The target is a PadR N-terminal domain-containing protein from the Bacteroidota/Chlorobiota group; PadR proteins are transcription regulators that bind DNA through a winged-helix fold. The sequence may be one domain of a longer protein.

Target: MPLITRTEEIILTAIIILKGNAYGITIRDYIKKVTGEEWSFANIYDPLNKLTQKEYVRKIEGEPTPERGGRRKILYEITKDGMLALKEIQEVNKTILFDLQNTAFGKL

The site mixes charge and grease. Positive Arg58, Lys80 and Lys87 sit among negative Glu55, Glu77, Asp81, Glu88 and Glu91, with Ile16, Ile78, Met83 and Leu84 supplying nonpolar surface. The binder is an antibody Fv with a heavy chain (HC) and a light chain (LC), each numbered sequentially from its first residue.

Starting antibody, HC then LC: VH: QVQLVQSGAEVKKPGSSVKVSCKASGGTLSNYIVSWVRQAPGQGLEWMGGIFPNPGTANYAQKFQGRVTITADESTSTAYMELSSLRSEDTAVYYCARDYDRLLTDLEIWGQGTMVTVSS VL: DIQMTQSPSTLSASVGDRVTITCRASRDILVVSAWYQQKPGKAPKLLIYLDILLQSGVPSRFSGSGSGTEFTLTISSLQPDDFATYYCQQERSDPLITFGGGTKVEIK

Modelled complex:
């Protein structure tokens, strides 16, 4: 199976960290907190739609909130297959880091 | 609220078969995975197998392959587990359990359990 | 073919103690875990799914973790209602499920 992209990895991680409060605004806020970059909503929703089509996340209708003017928000939750995909890329990341640590780059 | 209601306790002789039913009340079994889990007295949980509602495909733990048959009747919202060639070590409480969503295969809703005693 | 080795089999603890229960998958294969609580004469109750996510209505003193083939359930401050037997479960993309052998948490 193809590995998820870096963008997909970051978004799946955001969804896990946000623990049932993951929607466009909170995902963007989390990404800005950890990367220092403010992503556009297009750069967030495009990979979210692809993750949804892969069934790596699912959408649910949440409760209205004041920060959305009382509108119901669309929440995102990770699925079993999404978690397995994230674990797979994390194993690849560990292997890459281990290999780098055994070179002059990793020792500096 | 969905509840899973199982058939009553059974006493069986070695070599016979038992069929336990699991009926969904207040909901349906369509689009949910239904699993069968047994527990011998004083022992742990043991997954026997489960059924995907569409297309009705059953999967079994290797230990039970050939002795267990799991089926479902969507018109009555009832799942069945039949265990054949019973032995004394098959004495256990048999649970059915349903996941919430096929994308999340955790066993959220459990039946009350059915005691099956195998003795001569 | 995945075996789940759960430890310890029995654990004696006092109210207020921090309790950790461990499961290990027998092969280096990516799985997700779930954790169940069972009291005598009752069906098991789901506590944790996808390694880390808390089921609705479960107290926040329960938490889960997973790394590689090792998974843990932690109770941060044991309460009287927590004396029970706990089971881990693994699953993958296929529908095959395996339970650990269980851990009985008893009053000291």
């Amino acid at each position: 199976m193809p590995l998820i992209t870096r963008t997909e990895e970051i978004i799946l991680t955001a969804i896990i960290i946000l623990k049932g409060n993951a929607y466009g605004i909170t995902i963007r806020d989390y990404i800005k907190k950890v990367t220092g970059e403010e992503w556009s909503f297009a750069n967030i929703y495009d990979p979210l739609n692809k993750l949804t089509q892969k069934e790596y996340v699912r959408k649910i209708e949440g409760e209205p909130t004041p920060e959305r003017g009382g509108r119901r928000k669309i929440l995102y939750e990770i699925t079993k297959d999404g978690m397995l995909a994230l674990k797979e890329i994390q194993e690849v990341n560990k292997t890459i880091l281990f290999d780098l640590q055994n070179t002059a780059f990793g020792k500096l | 609220q969905v509840q899973l209601v199982q058939s009553g306790a059974e006493v069986k002789k070695p070599g016979s078969s038992v069929k336990v039913s699991c009926k969904a009340s207040g909901g349906t079994l369509s689009n949910y995975i239904v699993s069968w889990v047994r527990q011998a007295p004083g022992q742990g949980l043991e997954w026997m197998g489960g059924i995907f509602p569409n297309p009705g495909t059953a999967n079994y733990a290797q230990k039970f392959q050939g002795r267990v048959t799991i089926t479902a009747d969507e018109s009555t919202s009832t799942a069945y587990m039949e265990l054949s060639s019973l032995r004394s070590e098959d004495t256990a409480v048999y649970y059915c359990a349903r996941d919430y969503d096929r994308l999340l295969t955790d066993l959220e809703i459990w039946g009350q359990g059915t005691m099956v005693t195998v003795s001569s | 073919d995945i075996q789940m080795t759960q430890s310890p089999s029995t654990l004696s603890a006092s109210v207020g103690d921090r309790v950790t229960i461990t499961c290990r998958a027998s092969r280096d294969i990516l799985v997700v875990s779930a954790w169940y609580q069972q009291k005598p004469g009752k069906a098991p109750k789901l506590l944790i799914y996808l390694d880390i996510l808390l089921q609705s209505g479960v107290p926040s003193r329960f938490s889960g973790s997973g790394s590689g083939t090792e998974f843990t359930l932690t109770i941060s401050s044991l309460q009287p209602d927590d004396f029970a037997t706990y089971y881990c479960q693994q699953e993958r993309s296929d529908p095959l499920i395996t339970f650990g052998g269980g851990t009985k948490v008893e009053i000291k």

HC reached the site through CDR-H3, and LC through all three of its CDRs. Every structure and every binding outcome below was computed by a structure prediction model scoring the interface; nothing was measured. Each candidate carried several mutations, made together on the running best.

## Candidate 1: CDR-H3, CDR-L1 and CDR-L2

This candidate combined HC Y100D with LC V31F, D51W and I52W. The set was strongly disfavored by the calculation, so the starting design remained the running best. LC Asp51 had formed a salt bridge with target Lys87, LC Ile52 had packed on Ile16, the backbone of LC Val31 had hydrogen-bonded to Lys87, and HC Tyr100 had touched Arg58 only lightly. The model could not place the new version reliably, so no new contacts can be compared. One likely factor is that Trp51 has no charge to offer Lys87.

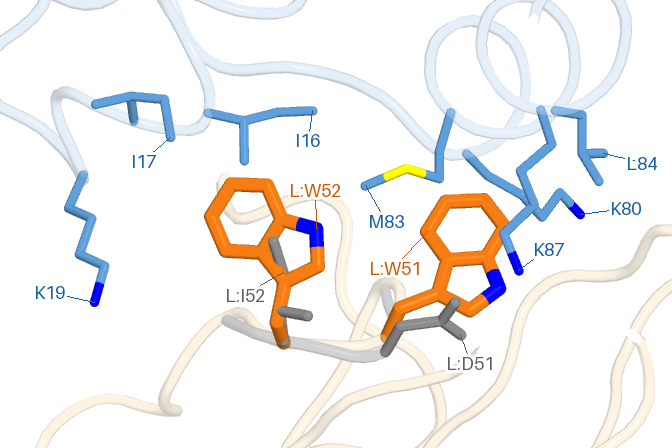
Close-up of LC D51W and I52W, with the variant laid onto the earlier design's pose: old side chains gray, new ones orange, and target residues, including Ile16, Met83 and Lys87, blue. Only one of the repeated predictions is pictured each time, with dashes for its possible hydrogen bonds; the discussion ignores those that don't recur across predictions.

## Candidate 2: CDR-H3 and CDR-L1

Here the mutations were HC D101N and LC V32P. The calculation strongly disfavored the pair, and the running best was unchanged. HC Asp101 had paired with target Arg58 in a salt bridge, while LC Val32 had packed on Lys80, Met83 and Leu84. Neither contact could be traced afterwards, because the predicted placement became unreliable. Asn is close to Asp in size but uncharged, so a weaker hold on Arg58 may have contributed.

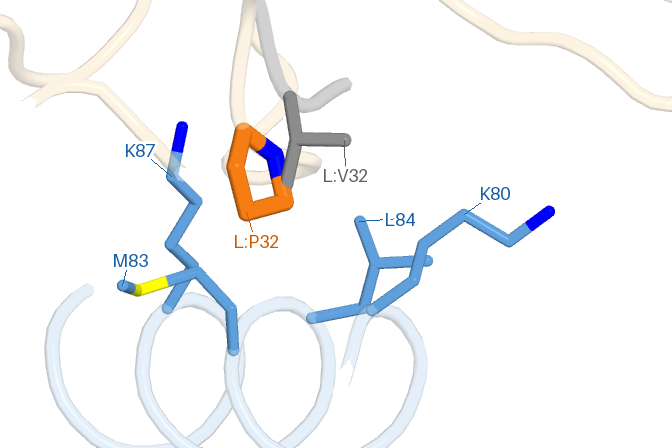
Close-up of LC V32P, with the variant laid onto the earlier design's pose, near target Lys80, Met83, Leu84 and Lys87.

## Candidate 3: CDR-H3 and CDR-L2

Next came HC R102K and L103D with LC D51Y and I52M. Together they were strongly disfavored by the calculation and were not kept. HC Arg102 had made a salt bridge with target Glu55. Its neighbor Leu103 had packed on Glu55 and Thr79, with a backbone-to-backbone hydrogen bond to Lys80. The model lost confidence in the docked arrangement. Asp103 would put a negative charge near Glu55, which probably did not help; R102K kept its positive charge, yet that did not rescue the set.

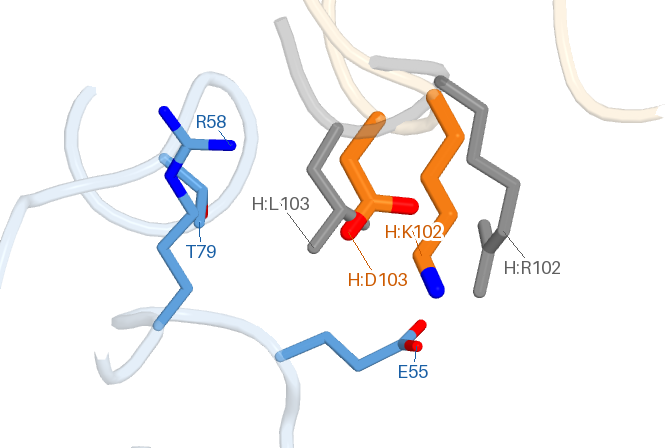
Close-up of HC R102K and L103D, with the variant laid onto the earlier design's pose, near target Glu55, Arg58 and Thr79.

## Candidate 4: CDR-H3, CDR-L1 and CDR-L2

The mutations were HC L103D and T105K plus LC L30Y and L50Q. Once more the verdict was strongly disfavored by the calculation, and the running best stood. HC Thr105 had packed on target Lys80, LC Leu30 on Lys87 and Glu88, and LC Leu50 on Ile78, Thr79 and Lys80. No dependable pose remained to show what replaced these. Lys105 would bring a second positive charge close to Lys80, a plausible source of repulsion, though four changes at once prevent assigning blame.

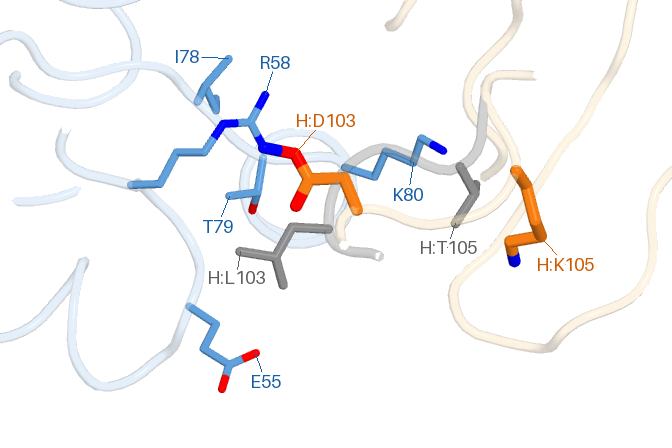
Close-up of HC L103D and T105K near target Glu55, Arg58, Ile78, Thr79 and Lys80.

## Candidate 5: CDR-H3, CDR-L2 and CDR-L3

This one carried HC R102S with LC D51S, S93E and D94S. It was strongly disfavored by the calculation, leaving the running best in place. Two salt bridges were at stake: HC Arg102 with target Glu55, and LC Asp51 with Lys87. LC Ser93 had also hydrogen-bonded to Asp81, and LC Asp94 had brushed Lys80. The new arrangement was too uncertain to read. Serine carries no charge, so both salt bridges would be impossible, which may account for much of the drop.

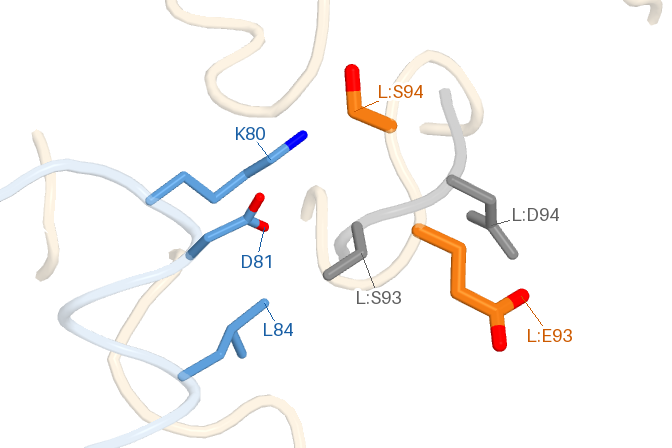
Close-up of LC S93E and D94S, with the variant laid onto the earlier design's pose, near target Lys80, Asp81 and Leu84.

## Candidate 6: CDR-L2 and CDR-L3

Only LC changed, with L50N and R92M. The calculation strongly disfavored this candidate too, and neither mutation was carried forward. LC Leu50 had packed on target Ile78, Thr79 and Lys80, whereas LC Arg92 had held Lys80 through its backbone. Neither contact could be followed into the variant, whose pose was unreliable. Asn is smaller and more polar than Leu, so it may have suited the patch around Ile78 poorly; the share due to R92M is unknown.

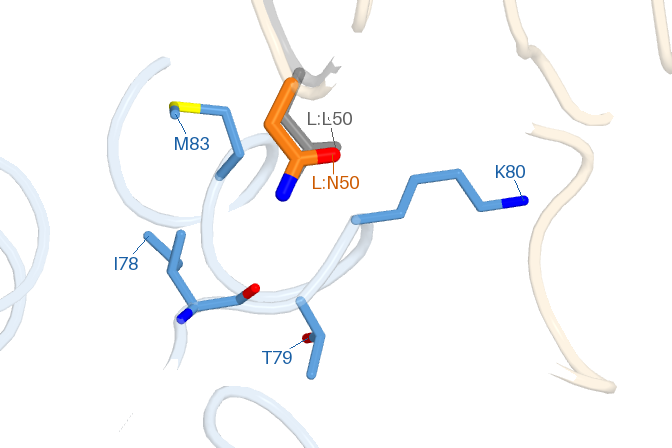
Close-up of LC L50N, with the variant laid onto the earlier design's pose, near target Ile78, Thr79, Lys80 and Met83.

## Candidate 7: CDR-H3 and CDR-L3

The mutations were HC L104V with LC R92T and S93K. This set was favored by the calculation, and all three were carried forward in a new running best. LC Thr92 kept the backbone hydrogen bond to target Lys80 that Arg92 had made. LC Ser93 had hydrogen-bonded to Asp81; Lys93 packed on Leu84 instead. HC Val104 kept light contact with Arg58 and Lys80 but lost its touch on Ile78 and Thr79. The longer Lys93 side chain reaching Leu84 may have helped, though no mutation was tested alone.

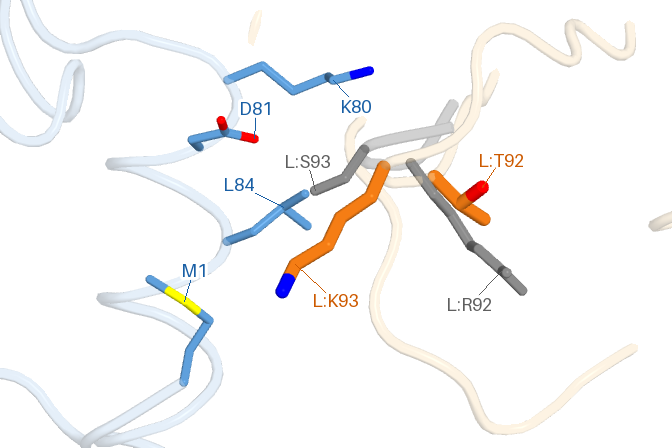
Close-up of LC R92T and S93K near target Met1, Lys80, Asp81 and Leu84.

## Candidate 8: all three LC loops

Built on that design, this candidate had LC L30I, D51N and K93G. It was strongly disfavored by the calculation, so Lys93 and its partners stayed. LC Leu30 had packed on target Lys87 and Glu88, Asp51 had its salt bridge with Lys87, and Lys93 had packed on Leu84. The variant gave no trustworthy pose. Asn51 lacks the charge that had paired with Lys87, a reasonable partial explanation, while Gly93 has no side chain with which to cover Leu84.

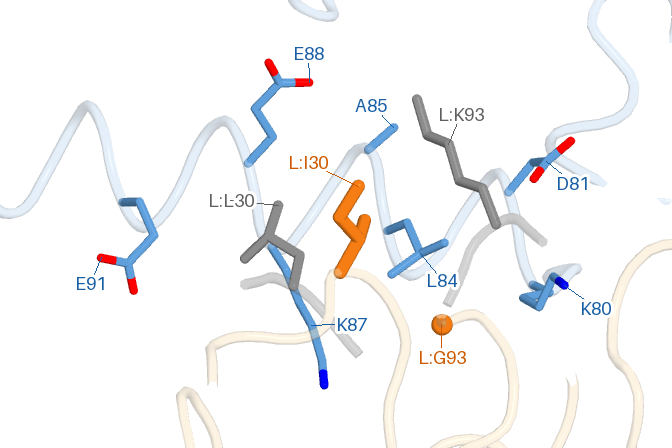
Close-up of LC L30I and K93G, with the variant laid onto the earlier design's pose, near target Lys80, Leu84, Lys87 and Glu88.

## Candidate 9: more changes across the LC loops

LC V32A, I52D, E91W and D94N were made together. They were strongly disfavored by the calculation, and the running best held. In it, LC Glu91 both packed on target Lys80 and formed a salt bridge with it; Val32 packed on Lys80, Met83 and Leu84, and Ile52 on Ile16 and Met83. The model could not settle the altered antibody on the site. Trp91 is large and uncharged, so losing the charge pairing with Lys80 is one probable contributor.

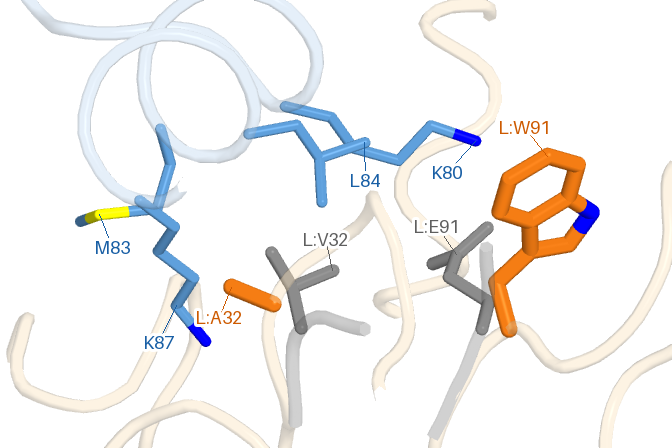
Close-up of LC V32A and E91W, with the variant laid onto the earlier design's pose, near target Lys80, Met83, Leu84 and Lys87.

## Candidate 10: three HC loops and CDR-L1

The mutations were HC I33V, N54S and E108A with LC V31T. The combination was favored by the calculation and became the running best, with all four changes retained. The three HC positions had no steady target contact before or after, so contacts do not explain any contribution from them. LC Thr31 preserved the backbone hydrogen bond to target Lys87. Elsewhere, LC Lys93 gained a salt bridge with Asp81 while LC Thr92 lost its backbone bond to Lys80. That gained charge pair may have outweighed the loss.

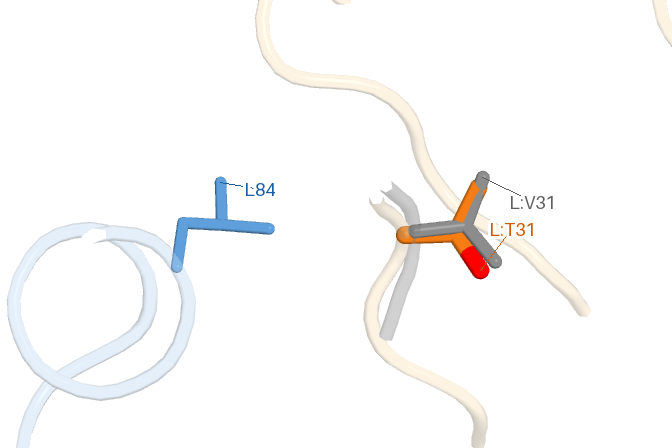
Close-up of LC V31T near target Leu84.

## Candidate 11: CDR-H3 and all three LC loops

This candidate joined HC L103F to LC T31P, D51E and E91P. It was strongly disfavored by the calculation and was dropped. HC Leu103 had packed on target Glu55 and Thr79, Thr31 and Asp51 had both engaged Lys87, and Glu91 had paired with Lys80. The predicted pose was no longer dependable. Pro91 cannot supply the negative charge that Glu91 offered Lys80, which may be part of the cause. D51E retained its charge, but the set still fell.

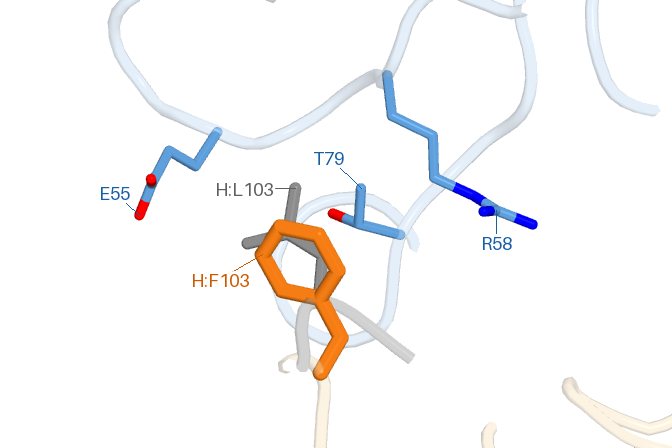
Close-up of HC L103F, with the variant laid onto the earlier design's pose, near target Glu55, Arg58 and Thr79.

## Candidate 12: CDR-H3 and CDR-L2

HC T105S was paired with LC L53R. The result was strongly disfavored by the calculation, and the running best stayed put. This time the model did give a readable pose, but a shifted one. HC Thr105 had brushed target Lys80, and Ser105 had no steady contact; LC position 53 had none before or after. The shift cost LC Val32 and Glu91 their packing on Lys80, and LC Leu50 its packing on Thr79. The smaller Ser105 may have contributed, but the contacts do not separate the two mutations.

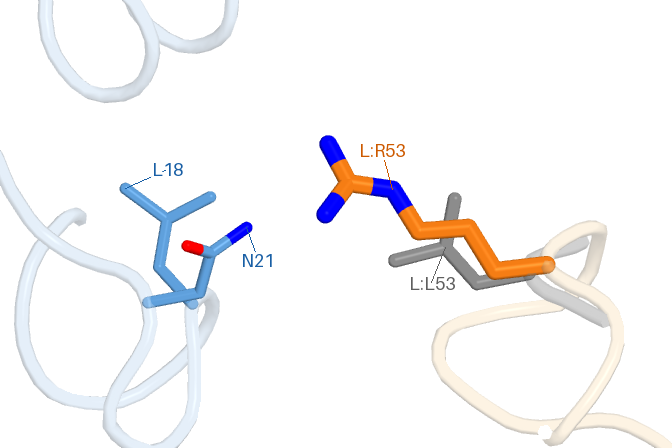
Close-up of LC L53R, with the old binder laid onto the new pose, near target Leu18 and Asn21.

## Candidate 13: CDR-H3 and CDR-L1

The two mutations were HC L103W and LC L30K. They were strongly disfavored by the calculation, even though the pose remained readable. HC Trp103 kept the backbone-to-backbone hydrogen bond with target Lys80 and packing on Thr79, but exchanged Glu55 for Arg58. LC Lys30 packed on Lys87 and Glu91 where Leu30 had used Lys87 and Glu88. LC Lys93 lost its salt bridge with Asp81. Trp is much bulkier than Leu, which may have disturbed the fit around position 103. The running best was unchanged.

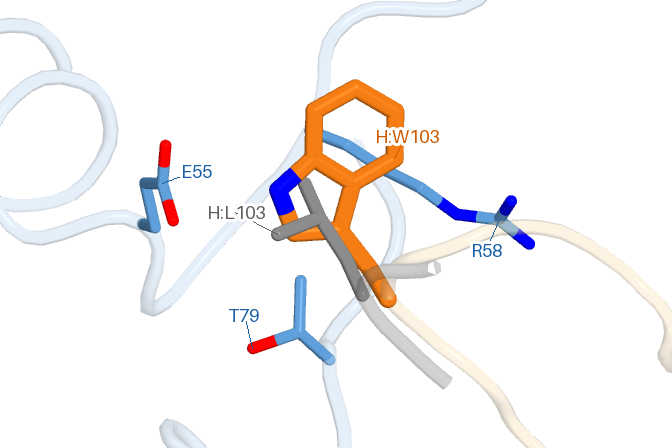
Close-up of HC L103W near target Glu55, Arg58 and Thr79.

## Candidate 14: CDR-H3, CDR-L2 and CDR-L3

HC D101E was combined with LC D51P, I52F and E91Q. The calculation strongly disfavored them as a group, so none was kept. HC Asp101 had packed on target Arg58 and formed a salt bridge with it; LC Asp51 and Glu91 had done similar charge-pairing work with Lys87 and Lys80. The new pose could not be trusted. Pro51 and Gln91 are both uncharged, so two lysines probably lost their partners. HC Glu101 kept its charge on a longer side chain, and its own effect is unresolved.

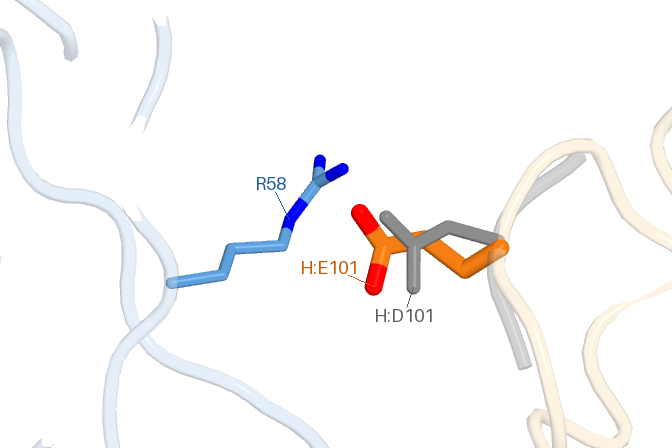
Close-up of HC D101E, with the variant laid onto the earlier design's pose, near target Arg58.

## Candidate 15: one change in each LC loop

LC V32L, L53W and P95E were tried together. The calculation was neutral, placing the candidate about level with the running best, which was therefore retained. LC Leu32 kept Val32's packing on target Lys80, Met83 and Leu84. Trp53 gained packing on Ile16 and Lys19, and HC Thr105 gained a backbone hydrogen bond to Lys80. Against that, LC Glu95 lost a light touch on Lys80, and Lys93 lost its salt bridge with Asp81. These gains and losses may simply have balanced.

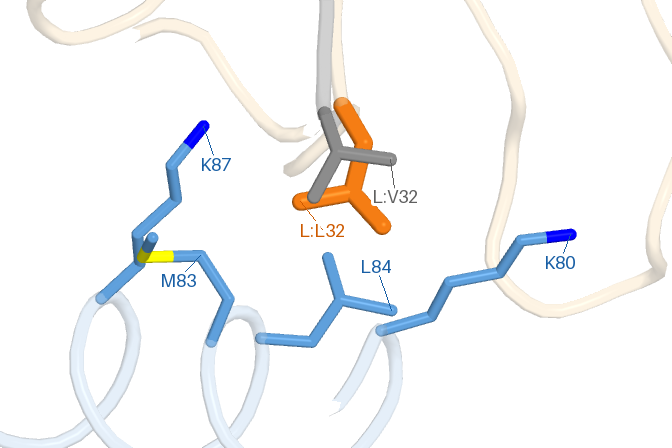
Close-up of LC V32L near target Lys80, Met83, Leu84 and Lys87.

## Candidate 16: CDR-H3, CDR-L1 and CDR-L3

The mutations were HC R102Q with LC V32A and T92L. Strongly disfavored by the calculation, they left the running best as it was. HC Arg102 had its salt bridge with target Glu55, LC Val32 packed on Lys80, Met83 and Leu84, and LC Thr92 only grazed Lys80. The model offered no reliable replacement contacts. Gln102 is polar but uncharged, so it could not restore the pairing with Glu55, a likely but unisolated factor.

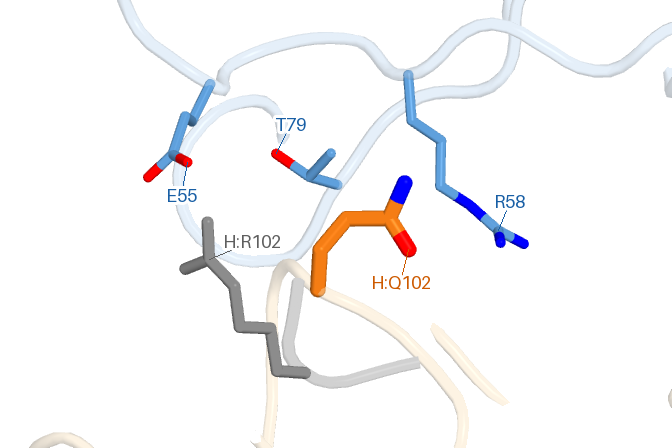
Close-up of HC R102Q, with the variant laid onto the earlier design's pose, near target Glu55, Arg58 and Thr79.

## Candidate 17: CDR-H3 and CDR-L2

This candidate brought in HC V104T with LC L50R and I52L. It, too, was strongly disfavored by the calculation and was set aside. LC Leu50 had packed on target Ile78, Thr79 and Lys80, HC Val104 on Arg58, and LC Ile52 had lightly touched Ile16. Confidence in the placement was lost. Arg50 would set a positive charge near Lys80, so repulsion is a plausible contributor.

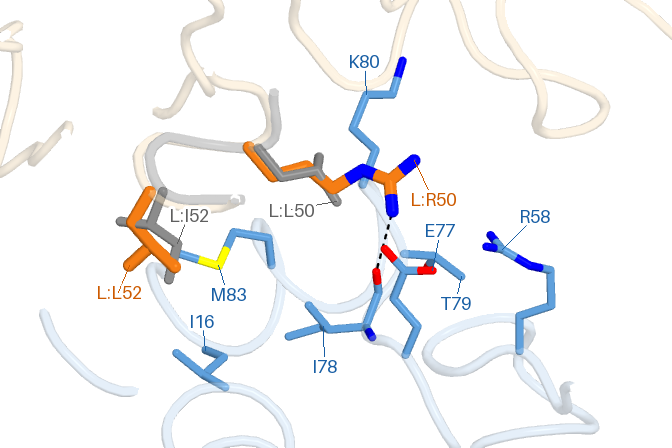
Close-up of LC L50R and I52L near target Ile16, Glu77, Ile78, Thr79 and Lys80.

## Candidate 18: CDR-H3 and CDR-L3

The mutations were HC L107M and LC P95G. The pair was favored by the calculation, and both joined the running best. HC position 107 had no steady target contact before or after, and LC Gly95 lost Pro95's light touch on target Lys80. HC Thr105 gained a backbone hydrogen bond to Lys80. That bond may have helped, but it also appeared in the neutral candidate 15, so the contacts do not fully explain the improvement.

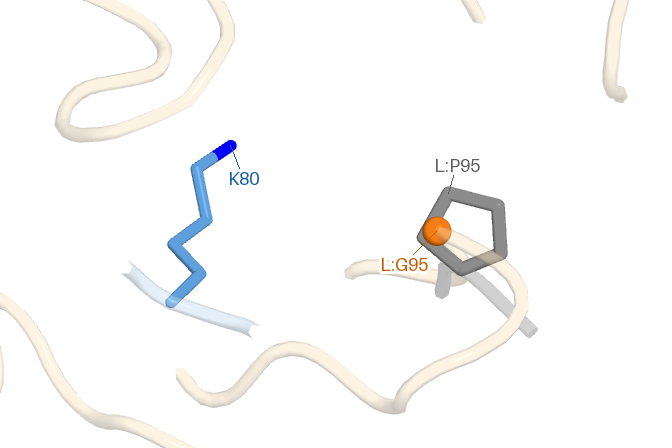
Close-up of LC P95G near target Lys80.

## The overall best and what this target wants

Candidate 18 was the best design overall, strongly favored by the calculation over the starting antibody.

Final antibody, HC then LC: VH: QVQLVQSGAEVKKPGSSVKVSCKASGGTLSNYVVSWVRQAPGQGLEWMGGIFPSPGTANYAQKFQGRVTITADESTSTAYMELSSLRSEDTAVYYCARDYDRLVTDMAIWGQGTMVTVSS VL: DIQMTQSPSTLSASVGDRVTITCRASRDILTVSAWYQQKPGKAPKLLIYLDILLQSGVPSRFSGSGSGTEFTLTISSLQPDDFATYYCQQETKDGLITFGGGTKVEIK

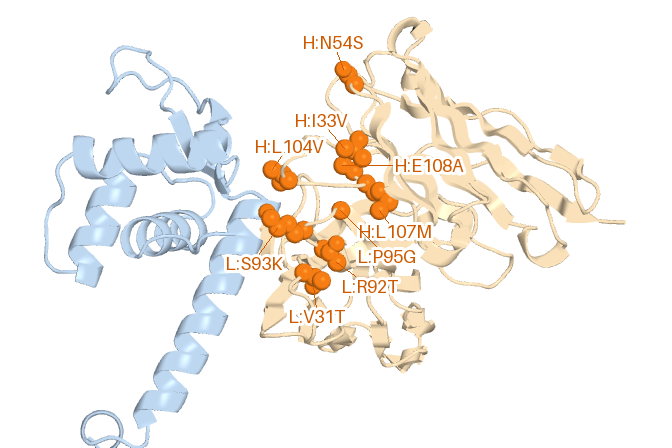
The whole final complex, with the target in pale blue, the binder in pale orange, and the side chains that differ from the start shown as orange spheres.

The predictions favored a binder that matches the target's charges around a nonpolar core. In HC, that meant a negative residue at 101 for target Arg58, a positive one at 102 for Glu55, and Leu at 103 over Glu55 and Thr79. In LC, it meant Asp51 for Lys87 and Glu91 for Lys80. Every replacement tried at these five positions belonged to a strongly disfavored set, including the charge-keeping D101E, R102K and D51E. Keeping the original residues is therefore the safer reading, though none was tested alone.

LC Leu50 and Val32 supplied the nonpolar contacts around Ile78, Met83 and Leu84. Polar or charged side chains at 50 are best avoided; at 32, Leu was tolerated, while sets with Ala or Pro fell. LC Leu30 and Ile52 also had no successful replacement, but the evidence there is less direct. At HC 105, sets with Lys or Ser both fared badly.

There was more freedom where the backbone did the work or contact was slight. LC 31 and 92 accepted Thr, but sets with Phe or Pro at 31, or Met or Leu at 92, did not hold up. HC 104 accepted Val, though a set with Thr there fell. LC 93 favored Lys, which packed on Leu84 and sometimes paired with Asp81; Glu and Gly appeared only in disfavored sets. LC 95 accepted Gly, and Glu there came with a neutral result. The gains came in groups, so each of these preferences is a lead to test singly, and whether any of these antibodies truly binds remains unknown.